Minibinder design against an ABM domain-containing protein

The target is a bacterial ABM domain-containing protein.

Target sequence: MYAVFRETTYAPERPIQDAPEFVEFDRLHAGRPGYRGTVVTDVGDGRHLTMTLWATADDMHAAREALGPAIGKLLGPLMTAPSVLLGTGPVVVNDLLEAAAADGDIR

Starting binder sequence: SVEERANEILRDLLATPEGRQRLALFVQSLREIARKATGPFAPRRRAVALEAADVLERVIAAGPGDEGRPLRQRFNELKQELAGINYDVFFSS

A model of the two together, with the target as the first chain:
Amino acid sequence: MYAVFRETTYAPERPIQDAPEFVEFDRLHAGRPGYRGTVVTDVGDGRHLTMTLWATADDMHAAREALGPAIGKLLGPLMTAPSVLLGTGPVVVNDLLEAAAADGDIR
Amino acid sequence: SVEERANEILRDLLATPEGRQRLALFVQSLREIARKATGPFAPRRRAVALEAADVLERVIAAGPGDEGRPLRQRFNELKQELAGINYDVFFSS
């Protein structure tokens, strides 16, 4: 399993989860081969930290290449700063799925 | 439409000192992207990022009124292009 961490900054007064463009991107993103989930955390002032999980690094690379046009069209107009790739790497510990099975509320 | 939403986002930011400061930092970030551009997409990324920075400065100077709308539209087109070609698909450690 492979993770991608990004910081993306949107408008502070506009919840990104309510934007139709974000909902559409999330659907396209989740439809990619090897997609395993995304966590998006609002950390204030429009800044969002995201973690996306992929089955393999190859799945992640293919998804980013395929989704470039959708990122530009759907997410780009909503951004108020450039998106920053914070890092990528193999997942060495993942306890989220055990908690998700108990909670039933993980997206 | 995304075009209308993007225009509204810029107008709202231009209406406050904090929003204007955020846009000024965006100008600086775009120029840094251009300065640091590397790899096979570097010439195009540099060109788009520099034009986006220059247009955004004009957007800030024009303010939130209707006369600035063509500049805001141009900036959003450049932002869309940059986001589409500026994804960091392949970083190796």

All structures and binding outcomes here are computed predictions, and none has been measured.

Round 1 makes p.Ile9Val and p.Tyr87Pro. Versus the baseline (the best design so far, here the starting binder), this variant is predicted to bind far more weakly. Ile9, in the binder's first helix, rests against target Ala11, Arg14 and Leu78, whereas valine, one carbon shorter, only grazes the surface. Loop residue 87 gives up a faint contact with target Arg64. Poorer filling at position 9 may explain the drop.

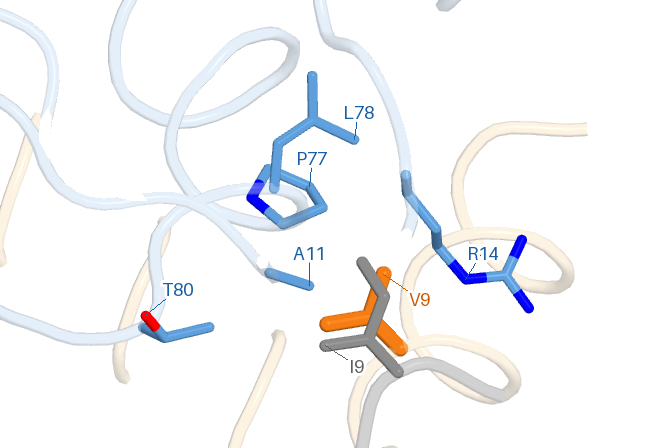
p.Ile9Val near target Ala11, Arg14 and Leu78, with the old side chain gray, the new one orange and target residues blue. In every panel, a dashed line is a polar contact in that particular model; the description keeps to bonds found in a majority of the models.

Once p.Val2Ala and p.Ala6Met are made in round 2, the binder is expected to grip far more loosely than the baseline. Both first-helix positions keep their contacts, including those with target Pro77. Binder Arg5, however, leaves target Pro20, and binder Lys79 loses a hydrogen bond to the Pro77 backbone. The changed side-chain sizes may seat the helix less well.

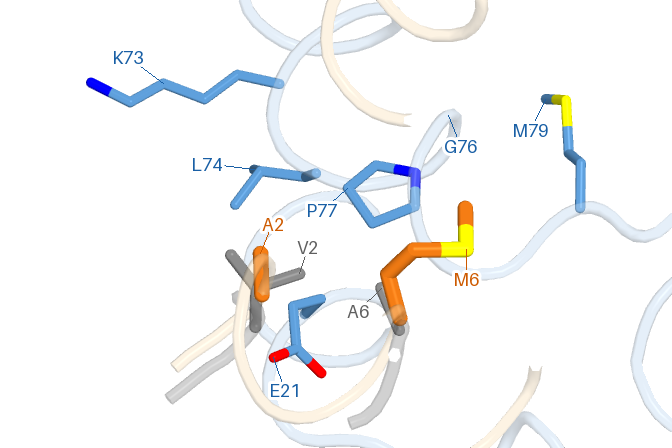
p.Val2Ala and p.Ala6Met near target Glu21 and Pro77.

Carrying p.Phe26Val and p.Asp88Tyr, the round 3 binder is predicted to be much weaker. The ring of Phe26, in the second helix, covers target Thr80, Ala81 and Pro82. Valine reaches only Ala81, and binder Ser29 also loses Pro82. Loop residue 88 trades target Leu85 for Glu65. The Thr80 to Pro82 stretch seems to need broad nonpolar cover.

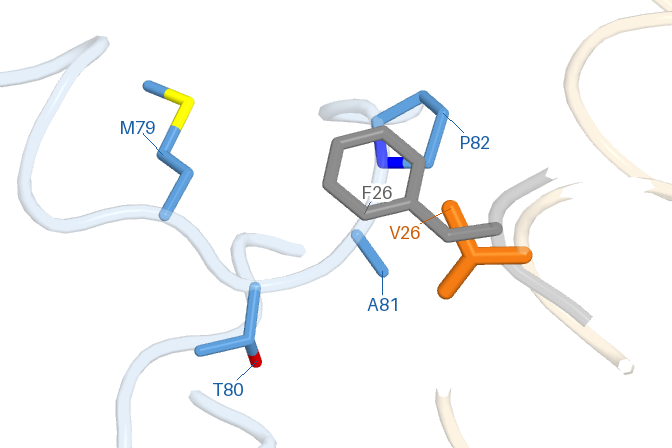
p.Phe26Val near target Thr80, Ala81 and Pro82.

Round 4 pairs p.Asp12Ala with p.Gly84Asp, and the pair underperforms the baseline in the prediction. Asp12, in the first helix, forms a salt bridge with target Arg14 that uncharged alanine cannot make. Position 84, in the fourth helix, only brushes target Gly68 and Gly72 either way, so the lost charge pair is the likelier cause.

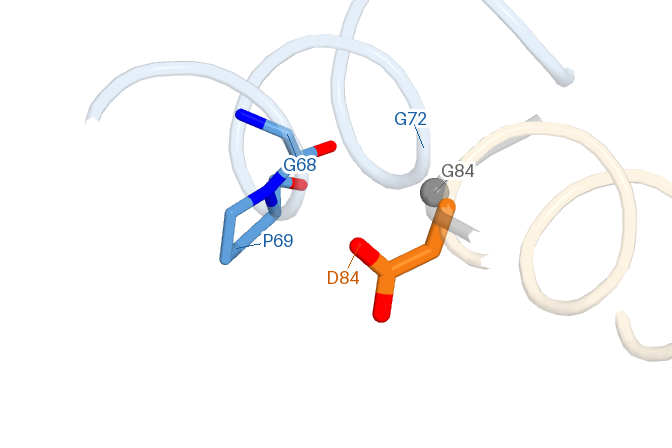
p.Gly84Asp near target Gly68, Pro69 and Gly72.

Bearing p.Ile33Thr and p.Val89Ile in round 5, the binder is predicted to bind less strongly. Ile33, in the second helix, lies against target Pro82, which the smaller, more polar threonine hardly reaches. Loop residue 89 loses a marginal contact with target Arg64. The proline ring probably favors a larger hydrocarbon neighbor.

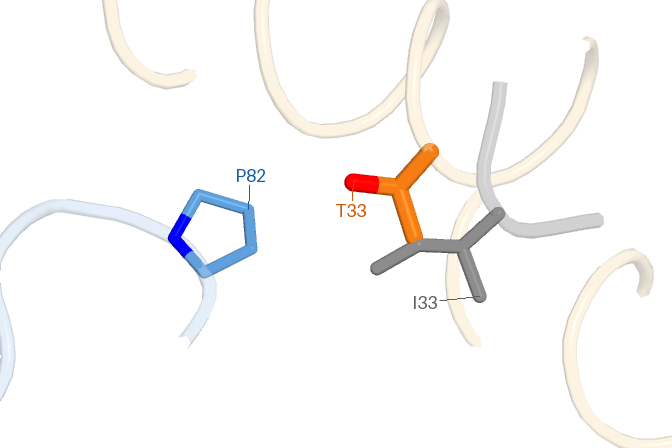
p.Ile33Thr near target Pro82.

Round 6 combines p.Tyr87Pro and p.Phe91Ser. Versus the baseline, this is predicted to be the stronger binder, and both mutations are carried forward. In the binder's C-terminal loop, position 87 still skims target Arg64, position 91 gives up target Leu85, and Asn86 newly settles against Arg64. Proline may stiffen the loop usefully, but the contacts do not clearly explain the gain. Its presence here also points to p.Ile9Val as the problem in round 1.

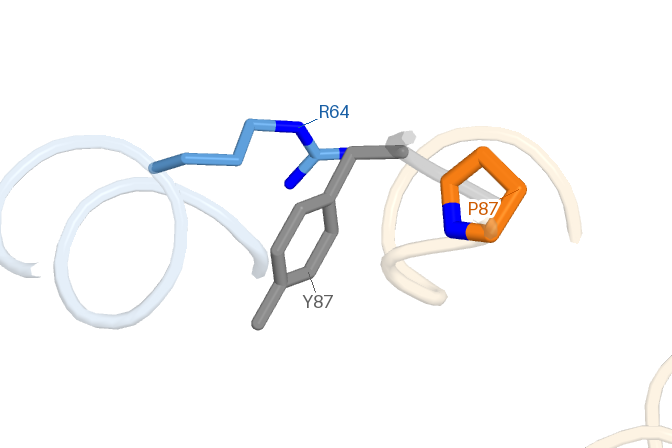
p.Tyr87Pro near target Arg64, with the old binder laid onto the new pose.

With p.Asp12Leu and p.Arg22His made in round 7, the modelled grip is far looser than the new baseline's. Arg22, in the second helix, leans on target Pro12 and holds Asp45 through a salt bridge and a backbone hydrogen bond. Histidine, shorter and mostly neutral, bonds to target Thr80 instead. Leu12 cannot pair with target Arg14, and binder Glu8 and Ile9 lose that residue too. Giving up two charged anchors together plausibly accounts for the fall.

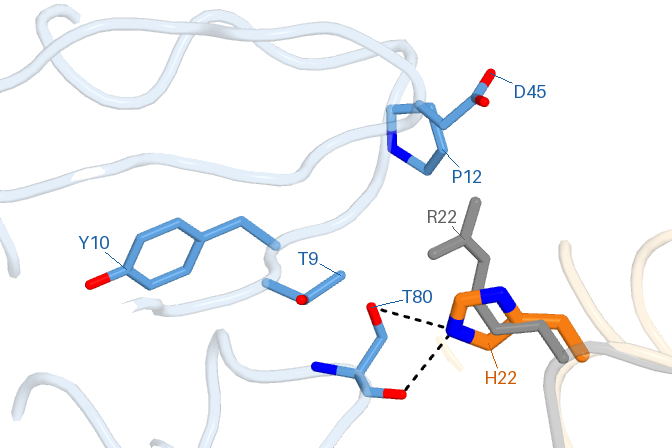
p.Arg22His near target Pro12, Asp45 and Thr80.

Carrying p.Leu13Met and p.Ile33Arg, the round 8 variant is a far weaker binder in the prediction. Position 13, in the first helix, still meets target Thr80, and position 33 still meets Pro82. Elsewhere, binder Arg22 loses its bond to the target Asp45 backbone, and binder Lys79 leaves target Gly76. A charge beside Pro82 may fit poorly, though the contacts explain little of so large a drop.

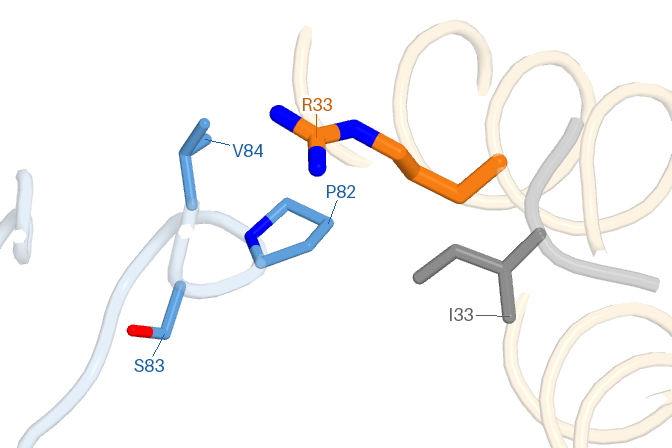
p.Ile33Arg near target Pro82, Ser83 and Val84.

Round 9 brings p.Arg5Leu and p.Lys79Glu, which are predicted to underperform the baseline badly, with no reliable placement on the target. In the baseline, first-helix Arg5 pairs with target Glu21 and lies along Pro20 and Leu78. Fourth-helix Lys79 hydrogen-bonds to the backbone of target Pro77 and Met79. Leucine cannot form the salt bridge, and glutamate cannot donate hydrogen bonds to backbone carbonyls, so either could contribute.

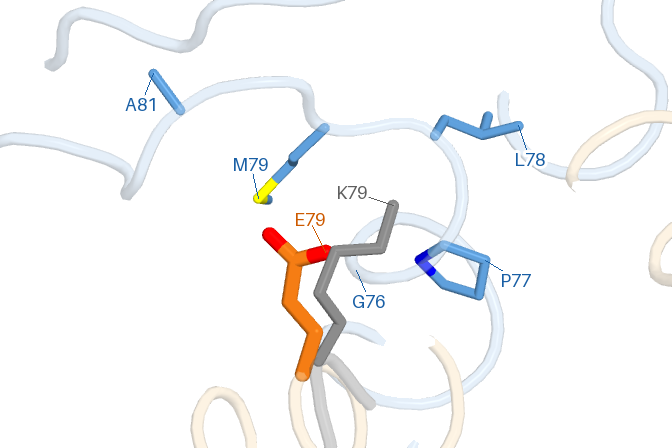
p.Lys79Glu near target Gly76, Pro77 and Met79, with the variant laid onto the earlier pose.

Bearing p.Arg22Tyr and p.Gly84Lys in round 10, the binder has much lower predicted affinity, and its position is uncertain. Tyrosine lacks the charge that ties binder Arg22 to target Asp45. Lysine adds bulk and positive charge where binder Gly84 passes target Arg64, Gly68 and Gly72. Their effects cannot be separated.

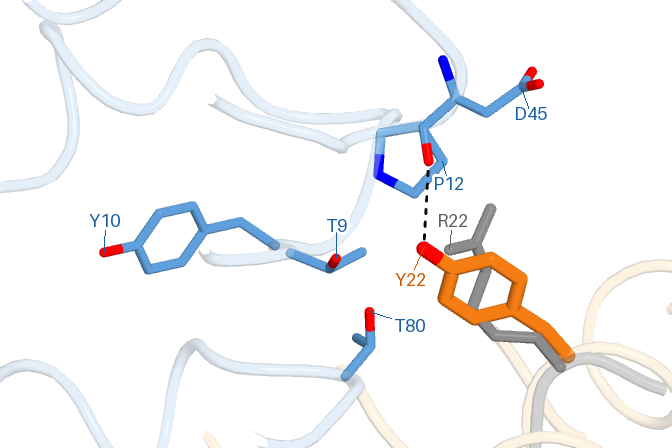
p.Arg22Tyr near target Pro12, Asp45 and Thr80.

Round 11 makes p.Phe26Thr and p.Lys79Leu. Against the baseline, the variant is predicted to be far weaker, with no trustworthy binding arrangement. Threonine is probably too small to replace the ring over target Thr80, Ala81 and Pro82, echoing valine in round 3. Leucine, meanwhile, cannot supply the hydrogen bonds of binder Lys79.

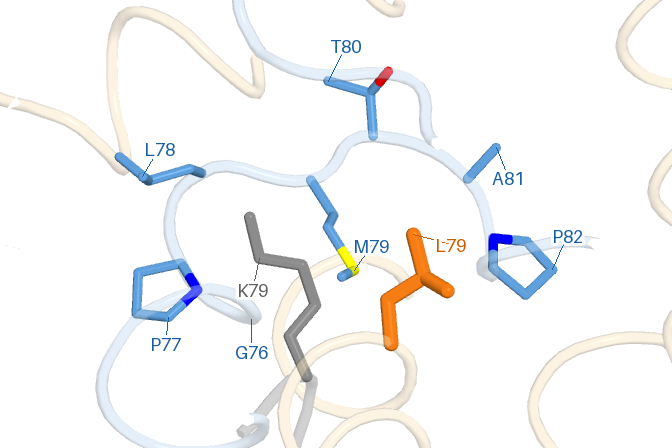
p.Phe26Thr's companion mutation p.Lys79Leu near target Gly76, Pro77 and Met79.

Once p.Leu10Tyr and p.Lys79Met are made in round 12, the binder is expected to grip more tightly, and both join the baseline. First-helix Leu10 has no lasting target contact, but Tyr10 hydrogen-bonds to the backbone of target Met79. Binder Met79 gives up lysine's hydrogen bonds and nestles against that same target methionine, while binder Val2 gains target Leu78. The mutations may be complementary, with tyrosine taking over the polar role and methionine adding nonpolar contact. Neither is tested alone.

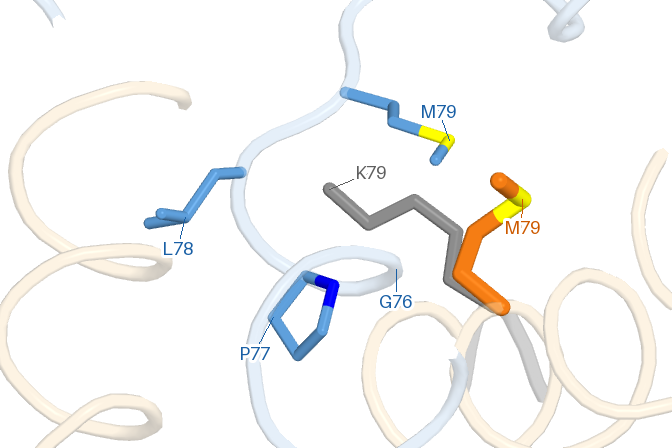
p.Lys79Met near target Gly76, Pro77, Leu78 and Met79.

Carrying p.Arg5Glu and p.Tyr10His in round 13, the binder is predicted to be much weaker than this baseline. Glu5 puts a negative charge beside target Glu21, turning a salt bridge into likely repulsion. His10 loses the hydrogen bond to target Met79, probably for lack of reach. Binder Asn76, Met79 and Ala83 also lose contacts, suggesting that the fourth helix loosens.

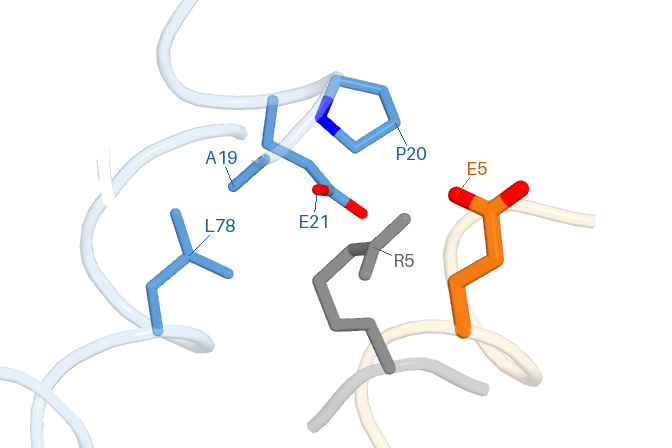
p.Arg5Glu near target Pro20, Glu21 and Leu78.

In round 14, p.Val2Leu and p.Ala83Ser fall far below the baseline in predicted binding. Leu2 keeps valine's neighbors, target Glu21, Pro77 and Leu78, but loses the backbone hydrogen bond to Glu21. Fourth-helix position 83 moves from target Met79 to Ile71, and the contact between the two methionines disappears. A polar serine may disturb this nonpolar cluster, although leucine could share the blame.

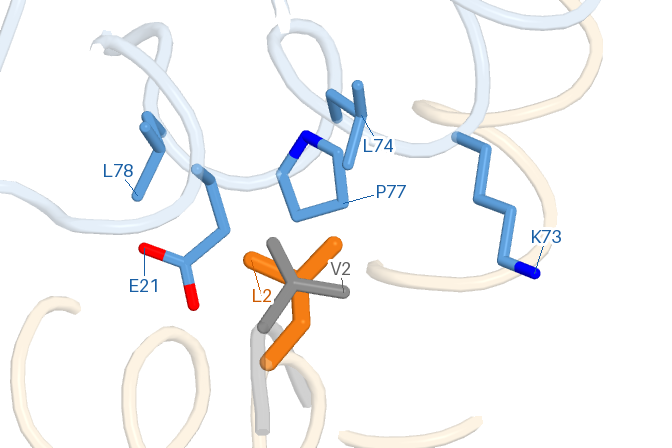
p.Val2Leu near target Glu21, Pro77 and Leu78.

Bearing p.Asp12Arg and p.Gly84Lys in round 15, the binder is predicted to bind far less strongly, and it shifts on the target. Neither new side chain keeps a regular contact, and binder Val2 and Arg5 slip off target Leu78. Arg12 replaces the partner of target Arg14 with a like charge, which probably discourages the original fit.

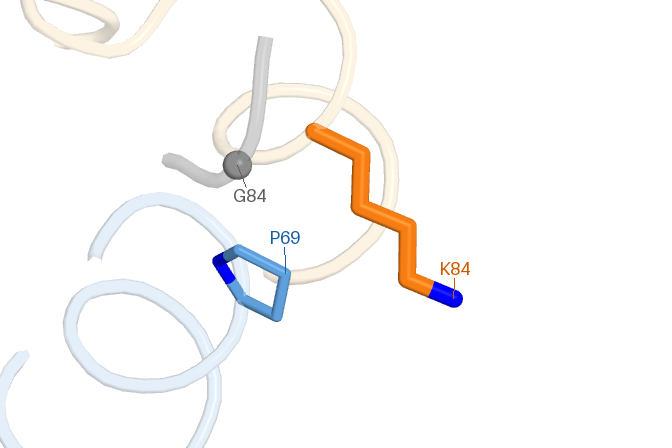
p.Gly84Lys near target Pro69, with the old binder laid onto the new pose.

Round 16 introduces p.Ile85Val and p.Ser92Gln in the C-terminal loop. Versus the baseline, the variant is the weaker binder in the prediction. Position 85 loses its backbone hydrogen bond to target Arg64, and Gln92 only grazes target Pro82. Binder Asp88 gains a salt bridge with Arg64, and binder Phe90 meets target Met79 and Pro82, but binder Met79 and Ala83 leave the target methionine. The new loop contacts apparently do not repay those losses.

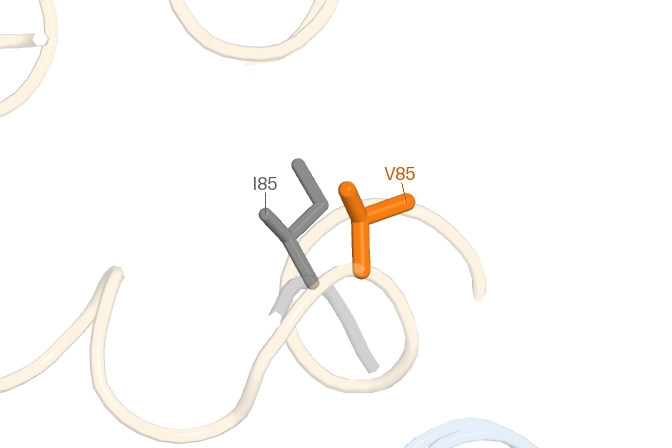
p.Ile85Val, with no target residue close enough to be drawn.

After p.Arg22Trp and p.Ser92Asn in round 17, the expected grip is far looser, and no dependable docking emerges. Binder Ser92 has no consistent contact to lose, so suspicion falls on position 22. Like histidine and tyrosine, tryptophan offers a ring where target Asp45 seems to need a long, positively charged partner.

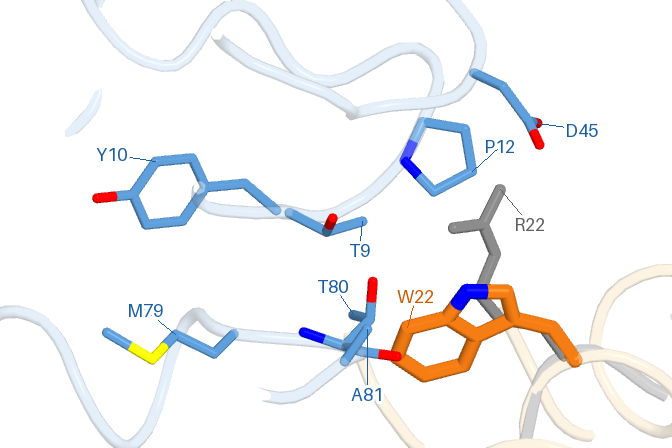
p.Arg22Trp near target Pro12, Asp45 and Thr80, with the variant laid onto the earlier pose.

Carrying p.Phe26Leu and p.Met79Arg, the round 18 binder is predicted to be much weaker, and its placement is unresolved. Leucine stays hydrophobic but lacks the flat ring that spans target Thr80 to Pro82. Arginine brings a charge against target Met79, whose backbone binder Tyr10 already serves in the baseline. Either mismatch could matter.

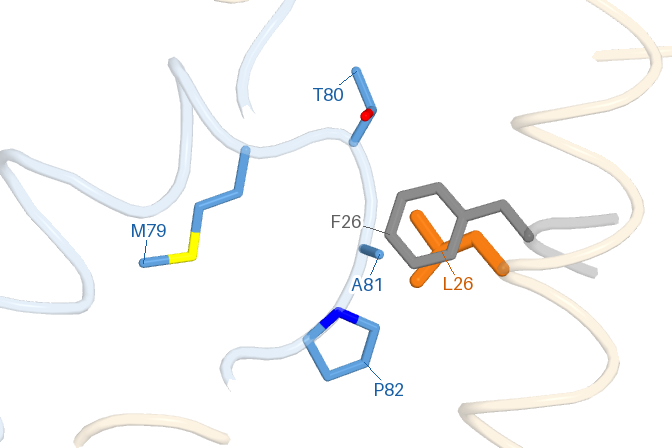
p.Phe26Leu near target Thr80, Ala81 and Pro82.

Round 19 pairs p.Tyr10Trp with p.Ser92Gln, and predicted binding falls far short of the baseline, with no credible bound arrangement. Tryptophan is bulkier and lacks the hydroxyl that can reach the target Met79 backbone. Binder Gln92 is compatible with a docked complex in round 16, making Trp10 the likelier cause.

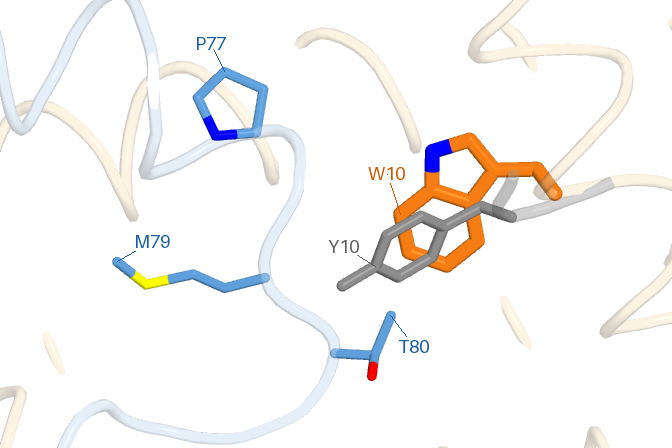
p.Tyr10Trp near target Pro77, Met79 and Thr80, with the variant laid onto the earlier pose.

The best design is the round 12 baseline, carrying p.Leu10Tyr, p.Lys79Met, p.Tyr87Pro and p.Phe91Ser. It is predicted to bind far better than the starting binder, with a confidently modelled interface.

Final binder sequence: SVEERANEIYRDLLATPEGRQRLALFVQSLREIARKATGPFAPRRRAVALEAADVLERVIAAGPGDEGRPLRQRFNELMQELAGINPDVFSSS

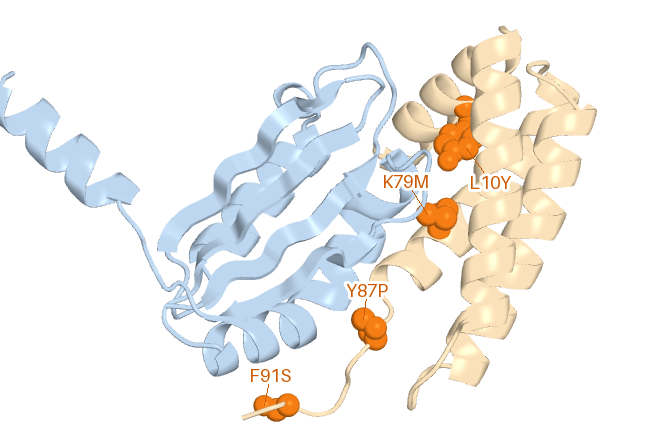
The final complex, with the target pale blue, the binder pale orange and side chains that differ from the start as orange spheres.

Because every round changes two residues, the preferences at single positions are inferences. The predictions favor close, mostly nonpolar cover of target Pro77 to Pro82, with Val2, Ala6, Ile9 and Leu13 in the binder's first helix and aromatic Phe26 and aliphatic Ile33 in its second. At target Met79, they favor a backbone hydrogen bond from binder Tyr10, together with nonpolar contact from binder Met79 and Ala83. Around this core they favor three charge pairs: binder Arg5 with target Glu21, binder Asp12 with target Arg14, and binder Arg22 with target Asp45. Binder Ile85 and Asn86 meet target Arg64, in a loop that accepts Pro87 and needs no ring at position 91.

The predictions argue against neutralizing or reversing those charges, shrinking binder positions 9, 26 or 33, resizing Val2, swapping Tyr10 for another ring, and placing charged side chains at binder positions 33 or 84.